Student: The target is a bacterial nicotinamide-nucleotide adenylyltransferase, or possibly one domain of it. Its site spans strands, helices and loops.

Target sequence: MSINWKKPTASMLGRYQPFHDGHKALFKEILKRTGQVIIMIRDTSGTDDSNPFDFDIVKKNIEKSLKEYHGKFEIIKVPNITNVCYGRGVGWSIEKITLPQEIEEISATQIRKKMKT

Starting minibinder: SNEYAEFLVPFAILFERMFEGEARERAEQLAQQLRQAVQNGDEERIDRIFQQMRQFAEANGYTGMKITAFEPDDDVFVQIVDFEYNDRSESSQ

The predicted pose of the binder on its target:
Amino acid sequence: MSINWKKPTASMLGRYQPFHDGHKALFKEILKRTGQVIIMIRDTSGTDDSNPFDFDIVKKNIEKSLKEYHGKFEIIKVPNITNVCYGRGVGWSIEKITLPQEIEEISATQIRKKMKT
Amino acid sequence: SNEYAEFLVPFAILFERMFEGEARERAEQLAQQLRQAVQNGDEERIDRIFQQMRQFAEANGYTGMKITAFEPDDDVFVQIVDFEYNDRSESSQ
Repeated sequence: MSINWKKPTASMLGRYQPFHDGHKALFKEILKRTGQVIIMIRDTSGTDDSNPFDFDIVKKNIEKSLKEYHGKFEIIKVPNITNVCYGRGVGWSIEKITLPQEIEEISATQIRKKMKT
Repeated sequence: SNEYAEFLVPFAILFERMFEGEARERAEQLAQQLRQAVQNGDEERIDRIFQQMRQFAEANGYTGMKITAFEPDDDVFVQIVDFEYNDRSESSQ
């Protein structure tokens, strides 16, 4: 059971330092849309204060958190490209959508604060 | 400028994998060109390459492609790529 690259797919790109319940809630919501999700972890080339966990630890944490969704996602390491550009209003076939209110109110910063305090 | 489309890194990565064989080699070239245009901040080239990628996908059986992208918080980018795939020119049987 693995991603079918010829079917619609959602991706979640982030650092996941750490992957937390807010990320899991988002994953579950976007999974409803495509039935499969690619989790892309930025490769920060080591650890630092903002990225205390290396890729293998991040990957294991995600696999543990999403064990019930085995076969519905894959985890890929991607380069930590500092020059990545995202076009607001590029508009070709890109649309911004609104997730359910509870998902839009999830804040990784607030969740990290809860977990650390 | 900061008005540059942060082209969806997830899209370029997904795009390479949507094709097989020689089509995949071509898709990889397009994705690489896109990454270079993004790195250089060349909005006009980004637009042209993205259109070429869409046209290539349509020529290879992907129709109705719709990309939805958003940032639900400050550390996660989400991309949803929706399409239909037909691997034959004839739609029925």

How are changes to the binder judged?

Tutor: Each trial is compared with the template, the best design so far. All structures and binding outcomes are computed predictions, not measurements.

Student: Trial 1 makes A5Q, E6A and F7E in helix 1. Binder E6 rests against target V84, C85 and Y86, a stretch that A5 and F7 only graze. What happens?

Tutor: Predicted binding is about the same. A6 loses that packing, and its backbone hydrogen bond moves from target C85 to N83. This stretch seems to accept several arrangements.

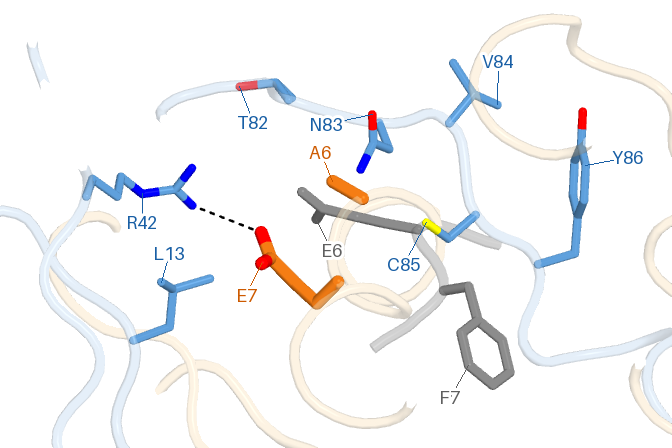
E6A and F7E near target N83 to Y86, with old side chains gray, new ones orange and target residues blue. Dashes in these pictures mark polar contacts in a single prediction; the discussion ignores those that don't recur across predictions.

Student: Trial 2 combines L14F, M18W and F50I. L14 contacts target W5 and T9, M18's backbone bonds to target K6, and F50 meets target W92.

Tutor: Predicted binding is much weaker. All three keep their partners, but W18 packs against target W5 and K6 without the hydrogen bond, and binder F83 and Y85 leave K6. The larger rings may crowd this corner, though no change is isolated.

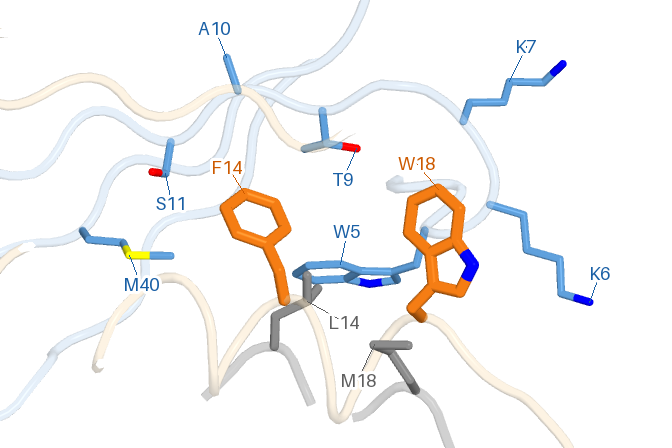
L14F and M18W beside target W5, K6 and T9.

Student: What about trial 3, with P10L, F50E and V76L? P10 lies against target L13 and M40, F50 against target W92, and the loop residue V76 against target L26.

Tutor: The modelled interface deteriorates sharply, and the pose shifts. L10 meets target M40 and I81, L76 adds target Y16 and H23, and E50 loses target W92. Replacing an aromatic contact with a charge could be costly, as could either leucine's bulk.

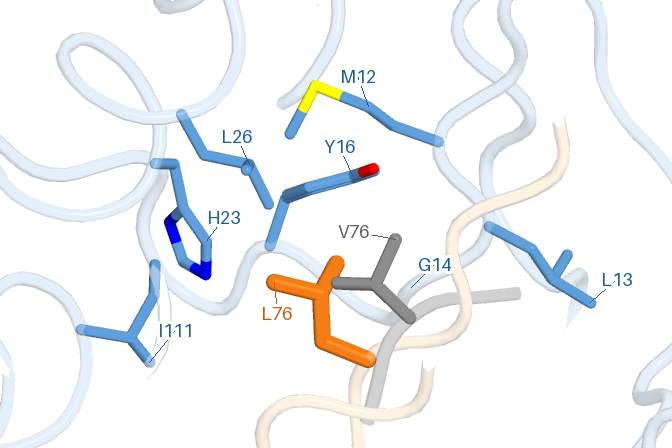
V76L among target Y16, H23 and L26.

Student: Trial 4 brings A5N, D47G and V78Q. A5 and D47 brush target C85 and V90 respectively, while binder V78, in strand 2, sits against target L26 and I30.

Tutor: It underperforms badly in silico, with no reliable pose. I suspect a polar glutamine suits that hydrophobic patch poorly, but glycine might also loosen helix 3.

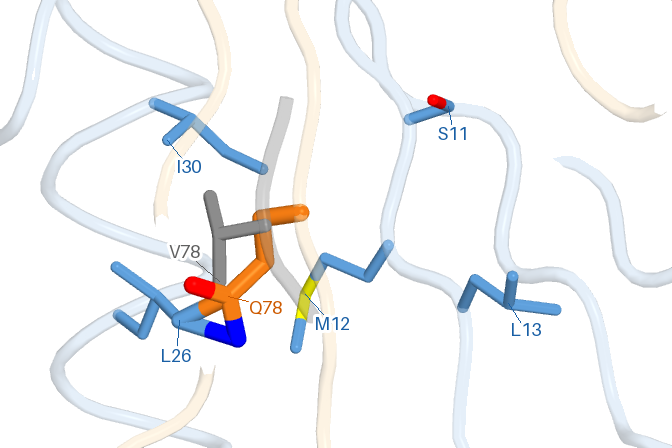
V78Q near target M12, L26 and I30.

Student: Trial 5 has E6D, F50L and V81I. E6 contacts target V84 to Y86, F50 touches target W92, and V81 pairs backbones with target T9.

Tutor: The modelled interface holds level. D6 forms a salt bridge with target R42, while L50 and I81 keep the old contacts. Position 50 apparently can do without an aromatic ring.

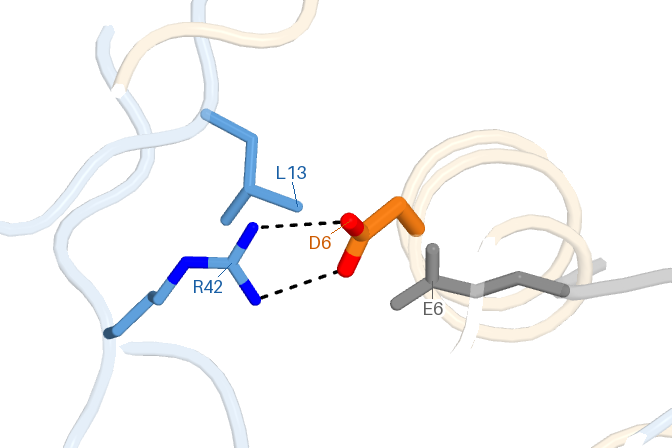
E6D near target L13 and R42, with the old binder laid onto the new pose.

Student: In trial 6 come A5E, L14M and D74G. L14 leans on target W5 and T9, whereas A5 only skims target C85, and D74 target A108 and T109.

Tutor: Expected affinity hardly moves. E5 hydrogen-bonds to target T82, M14 additionally reaches target I38 and M40, and G74 has no lasting contact. Extra contacts evidently need not bring a gain.

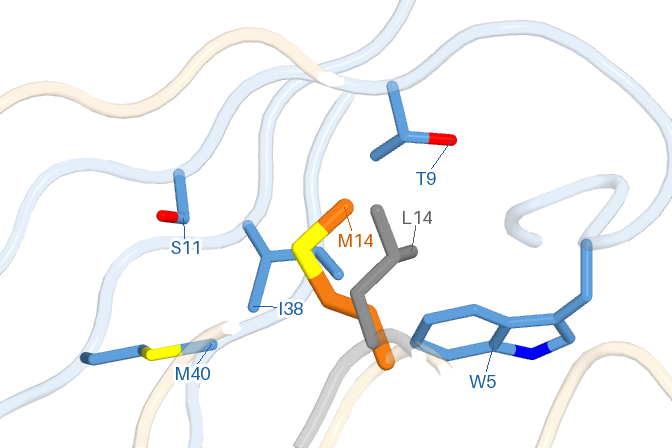
L14M among target W5, T9, I38 and M40.

Student: Trial 7 makes F7M, V9K and A69M. F7 grazes target V84 to G87, V9 packs against target V84, and A69's backbone bonds to target Y86 and E95.

Tutor: Together they are predicted to weaken binding. M7 and M69 both lie against target Y86, but the hydrogen bond to it disappears, and K9 loses target V84. A charge at hydrophobic position 9 is one plausible cause.

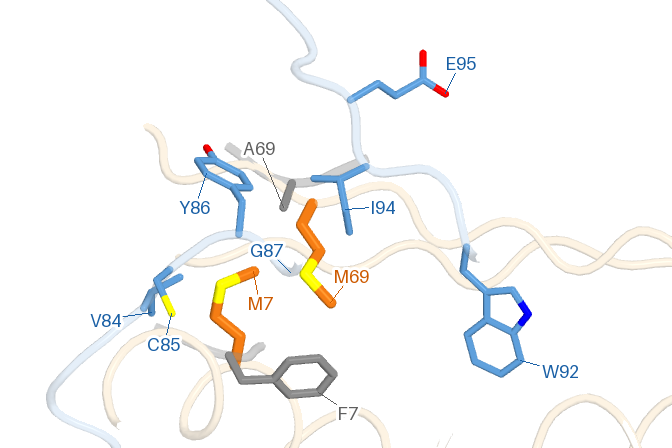
A69M and F7M around target C85, Y86 and E95.

Student: Trial 8 is F77L alone, in strand 2, where F77 pairs backbones with target L13.

Tutor: It performs much like the template in silico. L77 keeps the pairing and also packs against that leucine, suggesting the backbone matters more here than the ring.

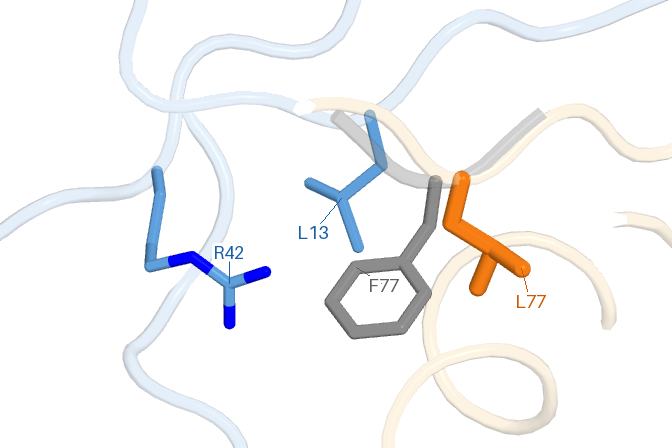
F77L beside target L13 and R42.

Student: And trial 9, with E6Q, K66R and V81I? E6 lies along target V84 to Y86, K66 makes a salt bridge with target E95, and V81 pairs with target T9.

Tutor: Predicted binding is essentially unchanged. Q6 still touches target V84 and binder I81 keeps its pairing, but R66 gives up the salt bridge, which therefore looks dispensable.

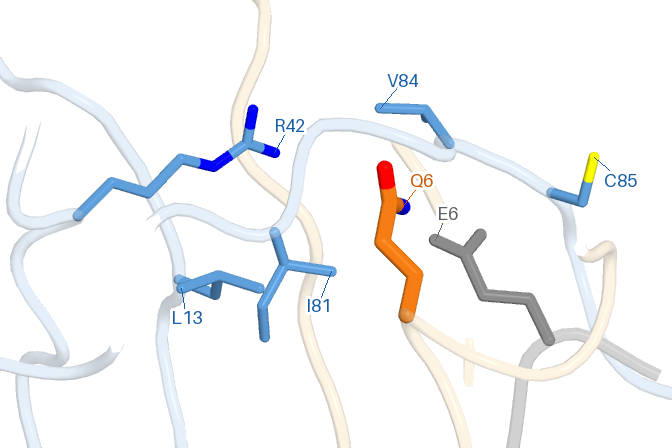
E6Q near target V84 and C85, with the old binder laid onto the new pose.

Student: Trial 10 is V76D, at the loop valine touching target L26.

Tutor: This is expected to reduce affinity greatly. No dependable pose emerges, probably because burying a carboxylate beside leucine strips away its water with too little compensation.

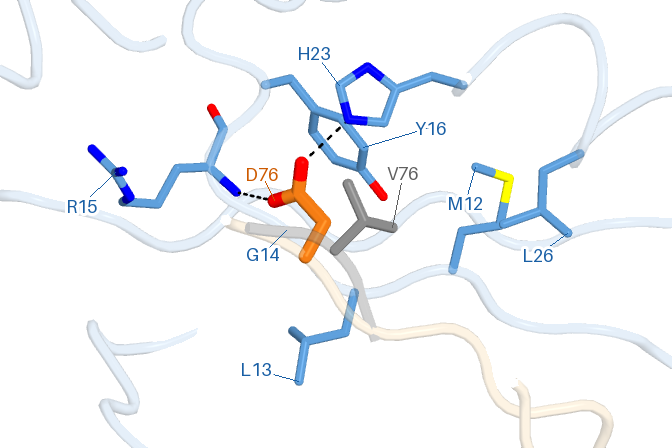
V76D near target M12, H23 and L26.

Student: Trial 11 joins I13L, D73W and F83E. I13 contacts target M40 and V78, D73 skims target I106 to A108, and F83 covers target K6 to P8.

Tutor: Predicted binding is far weaker, and the binder's placement becomes uncertain. Reshaping position 13 or removing the ring at 83 may spoil packing, but the bulky tryptophan could also be responsible.

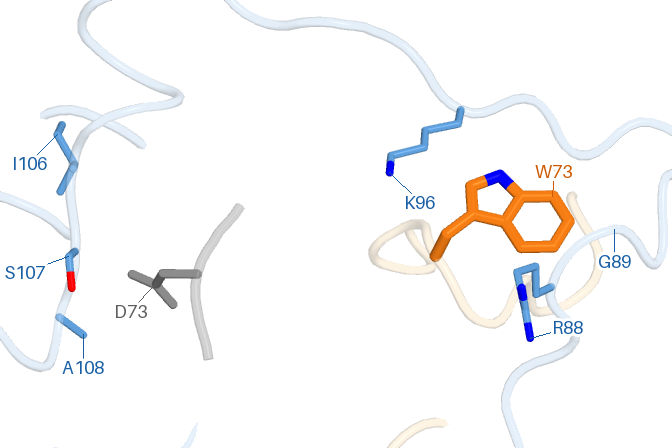
D73W near target I106 to A108, with the variant laid onto the earlier design's pose.

Student: Trial 12 is E6N. The glutamate packs along target V84 to Y86 and pairs backbones with C85.

Tutor: The modelled interface improves, and this becomes the template. N6 has no steady target contact, so the contacts don't explain the gain. Alanine and glutamine also removed the charge without benefit, although alongside other changes.

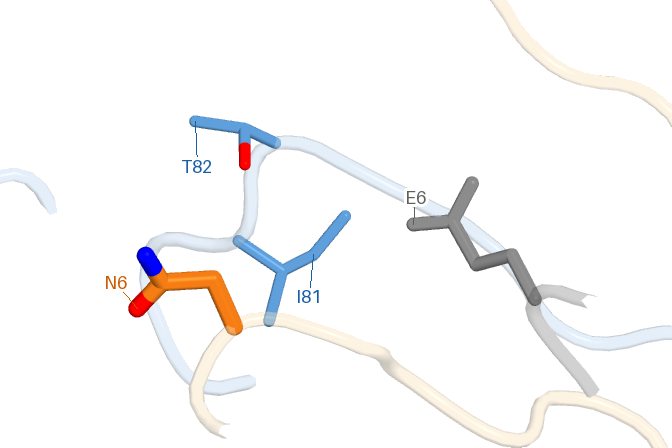
E6N near target I81 and T82, with the old binder laid onto the new pose.

Student: Trial 13 puts V76D into this template, where V76 touches target M12 and L26.

Tutor: It underperforms severely in silico, again without a trustworthy pose. Both of the valine's partners are hydrophobic, which fits a penalty for burying charge.

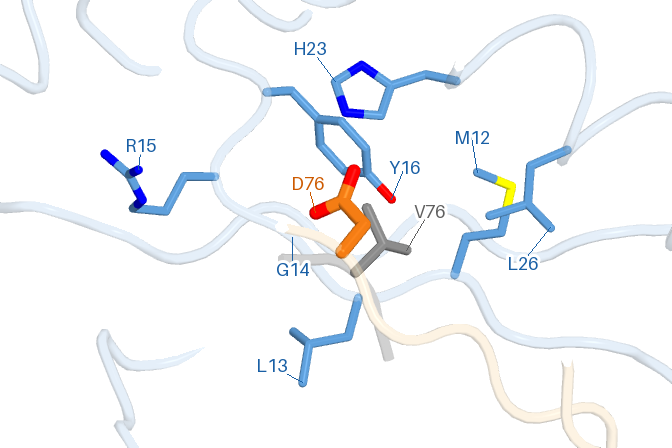
V76D near target M12 and L26, with the variant laid onto the earlier design's pose.

Student: Trial 14 makes P10A, T68R and F70Y. P10 contacts target M40. In strand 1, T68 brushes target I94 and E95, and F70 rests on target I97.

Tutor: Predicted binding is stronger, so all three join the template. A10 keeps target M40, and R68 lies against target I97. Y70 contacts target L26, I97, T98 and L99 and hydrogen-bonds to target E104. Tyrosine may suit a hydrophobic patch with a polar rim, and alanine may steady helix 1, but the credit cannot be divided.

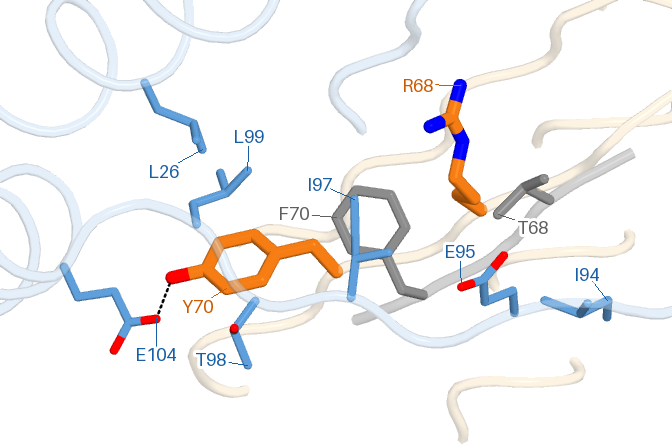
F70Y and T68R among target L26, I97, L99 and E104.

Student: Trial 15 has R35K, F77P and Q79M. R35 grazes target P79 and I81, while F77 and Q79 pair backbones with target L13 and S11.

Tutor: These are predicted to weaken binding greatly. K35 has no stable contact, yet both pairings persist, so the local contacts explain little. Proline may strain strand 2, and helix 1 also loses contacts with target R42, Y86 and I94.

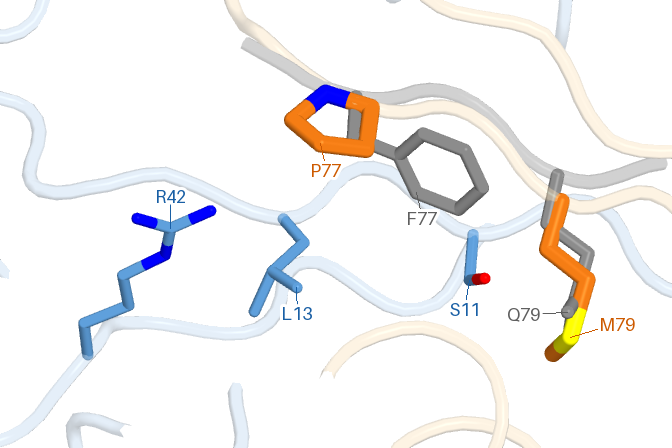
Q79M and F77P beside target S11 and L13.

Student: What of trial 16, with F11M, E43D and D82H? F11 meets target W92, E43 packs against target Y86 and bonds to its backbone, and D82 lightly touches target P8.

Tutor: The modelled interface deteriorates markedly. H82 settles against target P8, but M11 and D43 both disengage. Perhaps methionine cannot replace the ring, or aspartate is too short to reach.

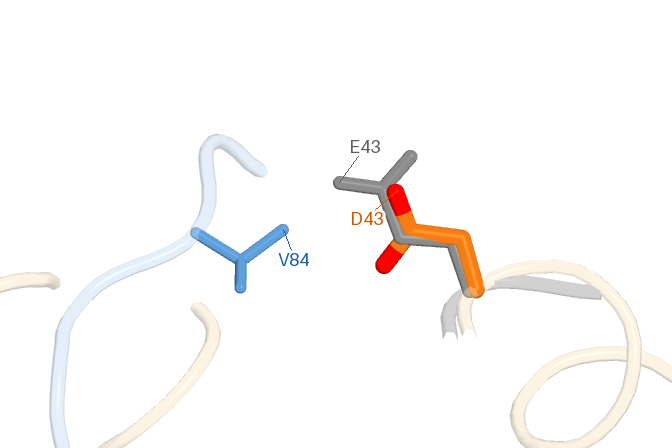
E43D near target V84, with the old binder laid onto the new pose.

Student: Trial 17 applies V76D to the current template, whose V76 sits against target L26.

Tutor: Predicted binding is weaker, though less drastically than before. In a shifted pose, D76 hydrogen-bonds to target H23 and the backbone of target R15 and Y16. Those bonds apparently fail to repay the lost hydrophobic contact.

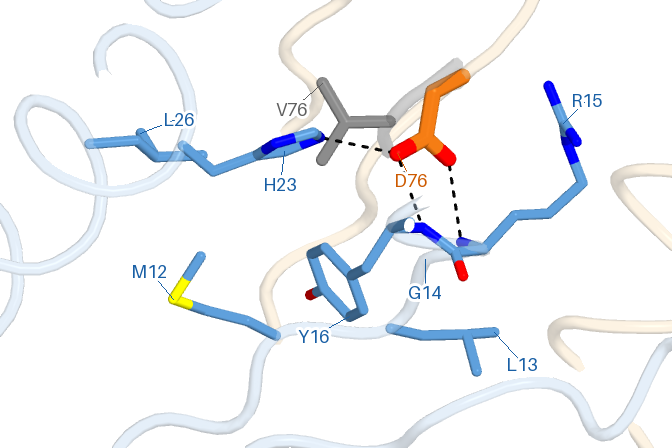
V76D among target R15, Y16, H23 and L26.

Student: Which design is best overall?

Tutor: The one from trial 14, carrying E6N, P10A, T68R and F70Y. It outperforms the start in silico, and its interface is confidently predicted.

Final sequence: SNEYANFLVAFAILFERMFEGEARERAEQLAQQLRQAVQNGDEERIDRIFQQMRQFAEANGYTGMKIRAYEPDDDVFVQIVDFEYNDRSESSQ

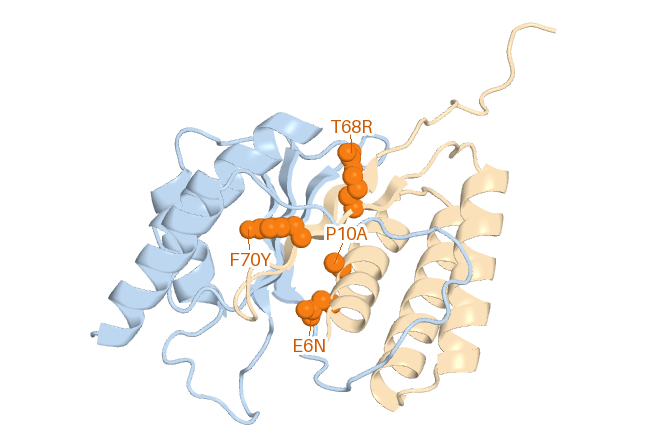
The final complex, with the target pale blue, the binder pale orange and side chains that differ from the start as orange spheres.

Student: So what does this target want from a binder?

Tutor: The predictions favor backbone pairing along two strands: binder 67 and 69 with target E95 and I97, and binder 77, 79 and 81 with target L13, S11 and T9. Hydrophobic side chains surround them, with binder V76 and V78 on target L26, A10 and I13 on target M40, F11 and F50 on target W92, and F83 on target K6 to P8.

They also favor asparagine at binder position 6 and, as a group, A10, R68 and Y70. Leucine is tolerated at 50 and 77. The clearest thing to avoid is aspartate at 76. With less certainty, because the changes came in groups, avoid polar or charged replacements at 9, 50, 78 and 83, large rings at 14 and 18, proline at 77, and a shorter side chain at 43.